# Designing a minibinder against a LytR/AlgR response regulator

The target is a DNA-binding LytR/AlgR family response regulator from Arcicella.

Target sequence: MIPQHIFQIQFKLGKRATFFANEIIFFEGEINYTRIHFAMGKTRLISKTLSNVEERVNTDCFLRINRKYLVNQKFISKVGRKSIVLLDGRILPISRRKRFVVS

Starting binder sequence: SKAAELRRLERRMKNAPDFEAFREAFGDFLEVFYELMEELLGAGASPAEYQAQVEYATEVSDRMFRLWRERLAQ

Backbone model:
Amino acid sequence: MIPQHIFQIQFKLGKRATFFANEIIFFEGEINYTRIHFAMGKTRLISKTLSNVEERVNTDCFLRINRKYLVNQKFISKVGRKSIVLLDGRILPISRRKRFVVS
Amino acid sequence: SKAAELRRLERRMKNAPDFEAFREAFGDFLEVFYELMEELLGAGASPAEYQAQVEYATEVSDRMFRLWRERLAQ
């Protein structure tokens, strides 16, 4: 039996407990909730903090770039001094202590 | 077959005229992938077969993101 951790993301969202990491662009913290931004453009809101979500995802795939954003590395097209650019052109800020971890 | 459809969708992702079209093709790829996963689950597929499909989809998406990252940098 193959362990569930071979799926890169394991947390409950409705009836699903496992997710393909590359279907998610990034997670966005919203006070007591996290908004999931899917590659297909849809979003979903879950009642978990971003820190709780970060504990449940494989860190090789997602990077915490500040208190608000946890980003799929595969969607990063450019890393600037204070921000990253995603493949869809979206620009997200990075914290000073995180800007040299993103590569 | 779903396997053939996934290969056609990979080519659609590669040959997309812009990022919007690529995103649509990737969404279609994921839909077929999840349909295949449901078929495997219903058929009692081994954990190894299940894992192989996840690894395949990961490899395809990694190649396509690498390709599109290069294209968008030009």

All structures and outcomes described here come from computation, and none has been measured in the laboratory.

## 1. S61T

What does an extra methyl group, from S61T in the binder's helix 3, do? The modelled interaction stays about the same. Serine hydrogen-bonds to target N22 and rests against it. Threonine keeps the hydroxyl and the bond, but leans on target F20 instead, apparently an even trade. The starting design remains the template, the best design so far, from which the next mutant is made.

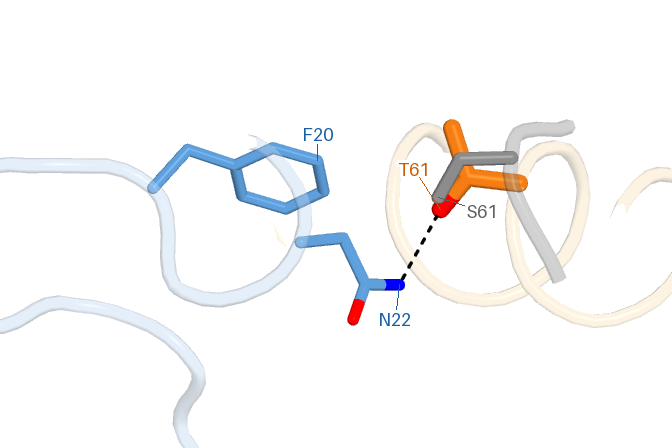
S61T is shown with the old side chain in gray, the new one in orange, and target F20 and N22 in blue. Here and below, any dashes link polar atoms that lie close in one sampled model; the discussion ignores those that don't recur across predictions.

## 2. L30F, V54E and T58N

How does L30F in helix 2 fare alongside V54E and T58N in helix 3? The combination is computed to be unfavorable. In the template, binder L30 lies against target F20 and E23, binder V54 grazes target I6 and F20, and binder T58 rests on target F20. The mutant brings more bulk and polarity around that ring, but it cannot be placed reliably on the target, so no single substitution can be blamed.

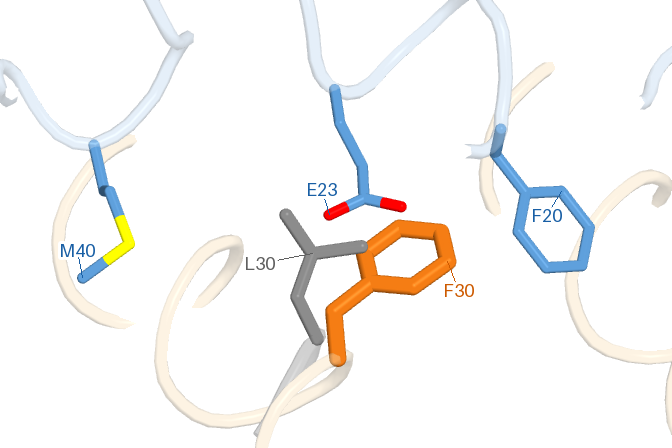
L30F appears beside target F20, E23 and M40.

## 3. V54E, T58N and F65I

What if V54E and T58N come with F65I, also in helix 3? The modelled interaction gets stronger. Binder E54 settles against target I6, while binder N58 touches target H5 and F20 and uses its amide to hydrogen-bond to target N22. The smaller I65 meets the same target residues as phenylalanine did: N22, K74 and F75.

Elsewhere, binder Y34 loses target R16 and binder M37 loses target F7. The gains seem to outweigh these losses, though this mutant alone cannot divide the credit. It becomes the template.

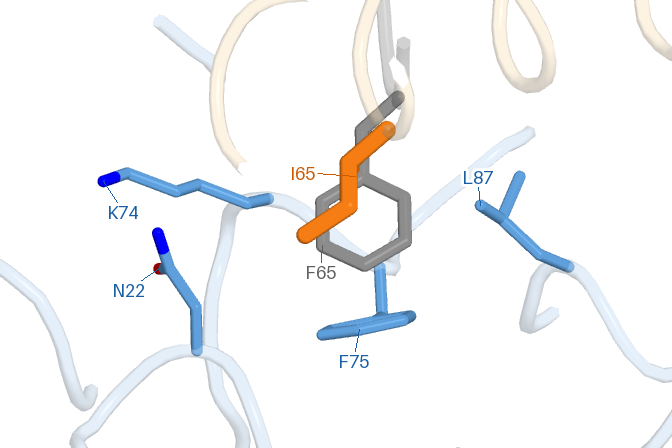
F65I is drawn with target N22, K74, F75 and L87.

## 4. R69Q

What follows from removing a positive charge in helix 3 with R69Q? The modelled interaction gets much weaker. Arginine hydrogen-bonds to the backbone of target K74 and lies along target L87. Glutamine keeps the L87 contact and bonds to the backbone of target I76 instead. A shorter, neutral donor may be a poorer partner for this stretch of backbone. The template keeps R69.

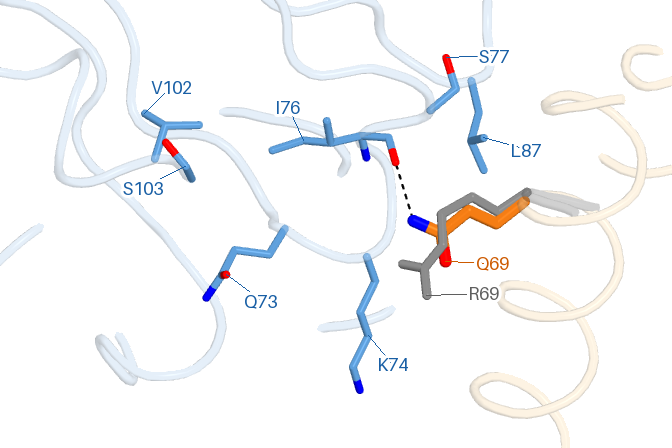
R69Q is shown near target K74, I76, S77 and L87.

## 5. F19I

How does the binder respond to F19I in helix 2? This substitution is computed to be highly unfavorable and is dropped. The phenylalanine ring covers target L87 and D88, whereas the mutant has no dependable docked arrangement. Isoleucine is also hydrophobic, but it is shorter and branches near the backbone, so it probably cannot offer the same broad surface.

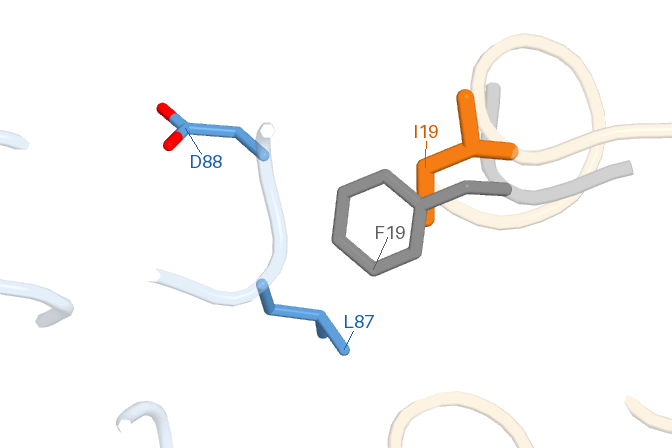
F19I is seen with target L87 and D88.

## 6. I65F

What happens when I65F restores the starting residue while E54 and N58 stay? The modelled interaction becomes far weaker. Isoleucine fits against target N22, K74 and F75, and with the ring back no trustworthy complex emerges.

This isolates position 65: the template depends on its isoleucine, which stays. Since phenylalanine does fit in the starting design, the ring may be incompatible with the way helix 3 sits once E54 and N58 are present.

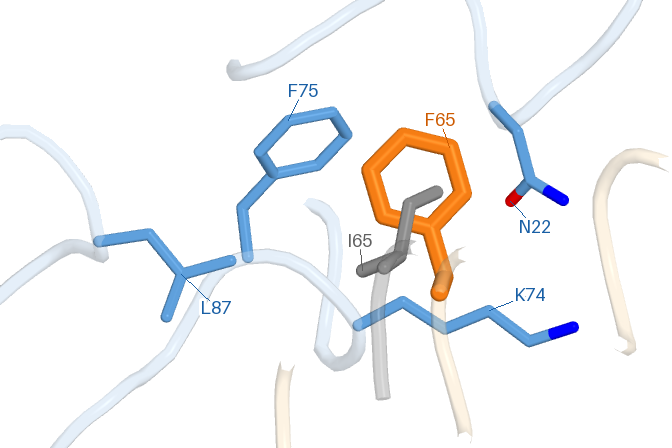
I65F is pictured among target N22, K74, F75 and L87.

## 7. F19M

Can a flexible chain, through F19M, stand in for the ring in helix 2? The substitution is computed to be unfavorable. Methionine still reaches target L87 but loses target D88, and a new hydrogen bond from binder R69 to the backbone of target I76 does not compensate. Together with F19I, this suggests that the flat aromatic shape matters beyond hydrophobicity. F19 is retained.

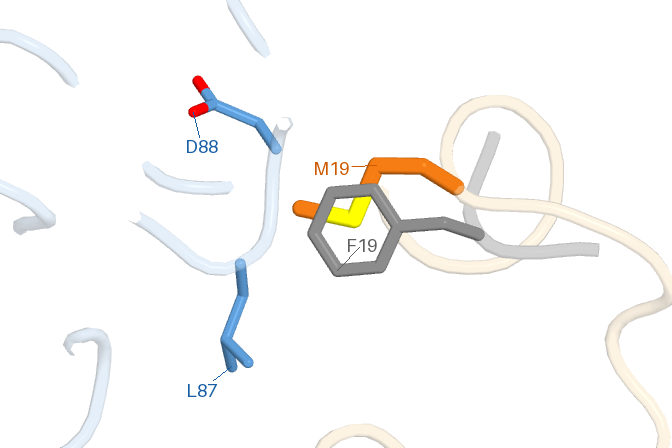
F19M is drawn next to target L87 and D88.

## 8. F26I, I65A and L72I

What comes of reshaping hydrophobic side chains with F26I in helix 2 and I65A and L72I in helix 3? The modelled interaction weakens sharply, and the template is unchanged. There, binder F26 meets target N22 and A39, binder I65 meets target N22, K74 and F75, and binder L72 meets target L87. The mutant's placement is uncertain. Lost packing is a plausible cause, since positions 26 and 65 both shrink, but the individual effects cannot be separated.

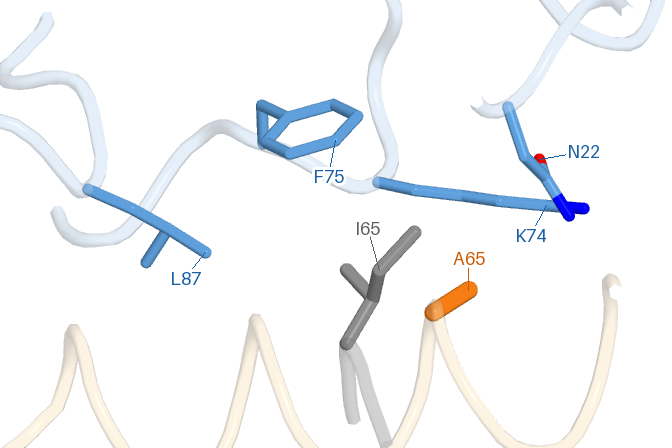
I65A is shown with target N22, K74, F75 and L87, the mutant overlaid on the earlier design's pose.

## 9. R69Y

How does an aromatic residue do in helix 3, with R69Y? It is computed to be strongly unfavorable. Tyrosine lies against target F75 and L87 but gives up arginine's hydrogen bond to the backbone of target K74, and the binder shifts.

Binder R23 loses its salt bridge to target D88 and its bond to the backbone of target A39, while binder F26 leaves target N22. Binder Y34 gains contact with target R16 and F20, but the new packing appears a poor exchange for those polar anchors. The mutant is set aside.

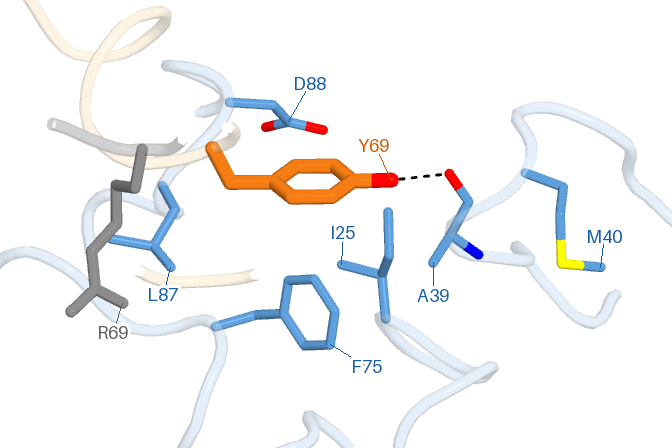
R69Y is shown with target A39, M40, F75, L87 and D88, the old binder overlaid on the new pose.

## 10. F26Y

Does adding a hydroxyl in helix 2 through F26Y make a difference? The computed effect is roughly neutral. Tyrosine keeps the ring's contacts with target N22 and A39, adds target E23, and hydrogen-bonds to the N22 backbone. Meanwhile binder N58 and S61 lose their bonds to target N22, so gain and loss may cancel. The template keeps F26.

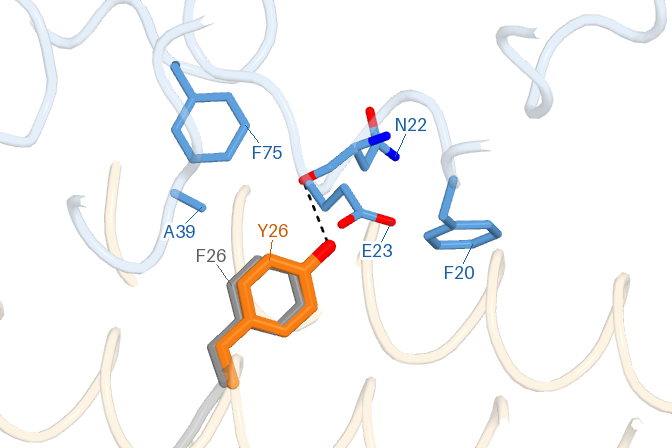
F26Y appears with target F20, N22, E23, A39 and F75.

## 11. R69K

What about exchanging one positive residue for another in helix 3, with R69K? This is computed to be favorable. Lysine still lies along target L87 and hydrogen-bonds to the backbones of target K74 and I76, where the template's arginine reaches only K74. Its compact, charged tip probably suits these carbonyl oxygens.

Farther off, binder F33 gains target F20, and binder E54 and N58 make new contacts with target H5. Some packing is lost, by binder R23, F26 and I65 on target A39, N22 and K74 respectively. K69 joins the template.

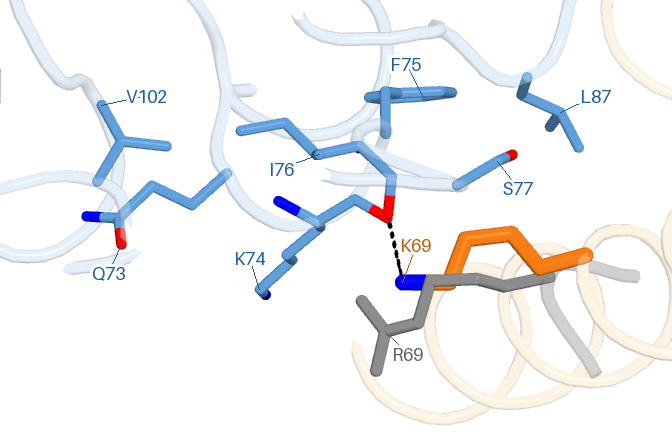
R69K is pictured beside target K74, F75, I76, S77 and L87.

## 12. K69F

How does a purely hydrophobic ring fare at the same site, with K69F? The modelled interaction gets much weaker, so lysine stays. Phenylalanine's side chain cannot donate the hydrogen bonds that lysine makes to the backbone of target K74 and I76. The mutant yields no reliable structure to inspect, but the loss of that anchor would agree with R69Y.

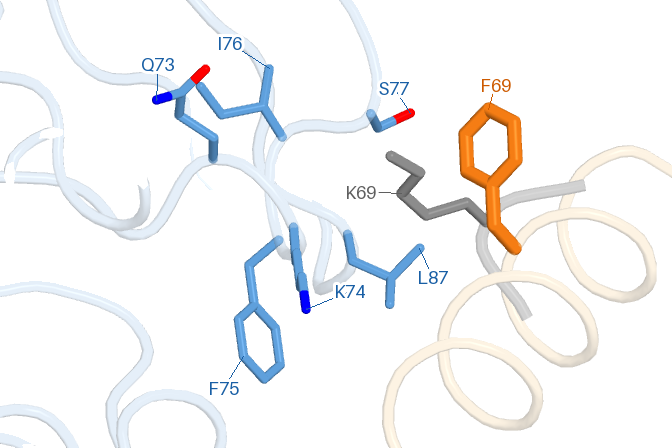
K69F is drawn with target K74, F75, I76 and L87.

## 13. Y34H, E54F and K69V

What results from Y34H in helix 2 with E54F and K69V in helix 3? The set is computed to be unfavorable and is not kept. Binder Y34 hydrogen-bonds to target E23 and the backbone of target F20, while the shorter histidine only brushes them. Binder F54 keeps target I6 but loses target H5. Binder V69 touches target S77 and L87 without lysine's backbone bonds.

Although binder I65 regains target K74, the missing hydrogen bonds are a likely cost. How much each substitution contributes is unresolved.

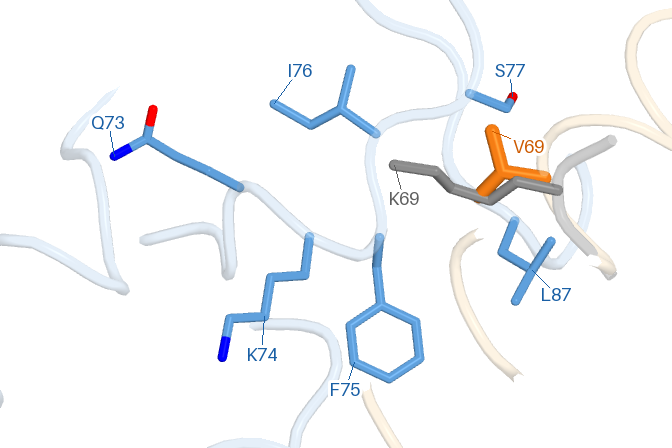
K69V is seen near target K74, I76, S77 and L87.

## 14. R23D, A57Y and I65V

Where does R23D in helix 2 lead when joined by A57Y and I65V in helix 3? The modelled interaction is far weaker, and the template stands. Binder R23 bonds to the backbone of target A39, rests on target M40 and pairs with target D88, which aspartate could repel. Binder A57 sits against target F20, where tyrosine might be crowded, and valine at 65 offers less surface to target N22 and F75. Without a credible docked model, each explanation remains a possibility.

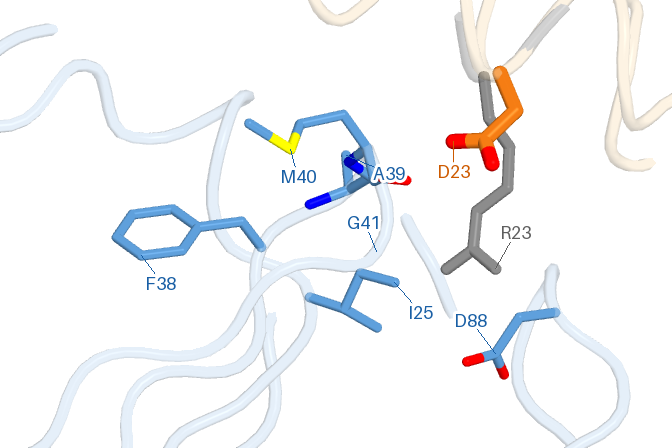
R23D is shown with target A39, M40 and D88, the mutant superimposed on the earlier design's pose.

## 15. N58Q

What does lengthening an amide in helix 3, through N58Q, do? The modelled interaction gets weaker. Asparagine hydrogen-bonds to target H5 and N22 and touches target H5 and F20. Glutamine retains only the F20 contact, and binder E54 also loses target H5. The extra methylene probably carries the amide out of line with its partners. N58 remains.

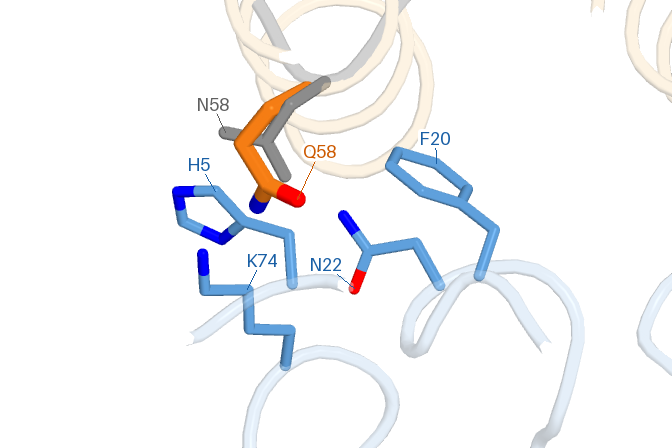
N58Q appears among target H5, F20, N22 and K74.

## 16. L30F

How does L30F in helix 2 behave by itself in the present template? It is computed to be favorable and is carried forward. The ring keeps leucine's contacts with target F20 and E23 and extends to target N22. Binder F26 regains target N22, binder Y34 regains target R16, and binder E54 hydrogen-bonds to target Q8 while leaving target I6. Binder N58 loses target H5.

Mutant 2 also carries L30F, but with F65 and R69. Given I65F, the ring at 65 may explain that earlier result. A substitution's value can depend on the rest of the sequence.

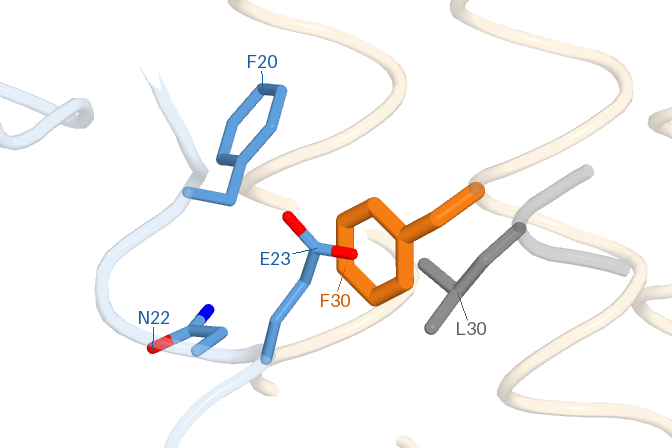
L30F is pictured with target F20, N22 and E23.

## 17. E31Q, F33L and N58L

What is the effect of E31Q and F33L in helix 2 together with N58L in helix 3? The modelled interaction is essentially unchanged, and the template is retained. Binder position 31 makes no lasting target contact either way, and leucine at 33 meets target F20 as phenylalanine does. Binder L58 keeps target F7 but loses target F20 and the bond to target N22. Binder Y34 gains packing against target F20, while binder F30 leaves target N22. The contacts do not clearly explain why these losses cost so little.

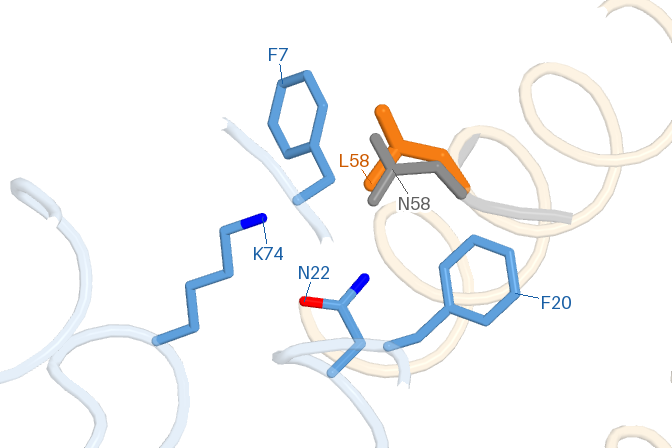
N58L is drawn beside target F7, F20, N22 and K74.

## What this target wants from a binder

The best design is mutant 16, which carries L30F, V54E, T58N, F65I and R69K. Its modelled interaction is much stronger than that of the starting design, and its interface is predicted with confidence.

Final binder sequence: SKAAELRRLERRMKNAPDFEAFREAFGDFFEVFYELMEELLGAGASPAEYQAQEEYANEVSDRMIRLWKERLAQ

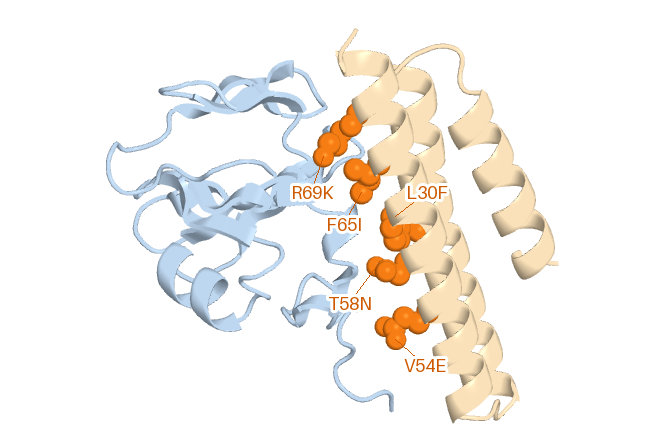
The whole final complex shows the target in pale blue and the binder in pale orange, with side chains that differ from the start as orange spheres.

On binder helix 2, the predictions favor aromatic side chains: F19 over target L87 and D88, phenylalanine or tyrosine at 26 by target N22 and A39, and, with I65 and K69 present, F30 across target F20, N22 and E23. Binder Y34 bonds to target E23 and the F20 backbone, and binder R23 rests on target M40. Both seem worth keeping, though they are only replaced in combinations.

On helix 3, they favor polar groups of suitable reach. Binder N58, S61 and D62 hydrogen-bond to target N22, D62 also pairs with target K74, and binder E54 bonds to target H5 and Q8. In this setting isoleucine suits position 65, against target N22, K74 and F75. Lysine does best of the residues tried at 69, bonding to the backbone of target K74 and I76 while sharing target L87 with binder L72.

The predictions tolerate threonine at binder position 61, and leucines at 33 and 58 together with E31Q. They argue against giving up the ring at 19, lengthening the amide at 58, restoring phenylalanine at 65 alongside E54 and N58, and putting an uncharged side chain at 69.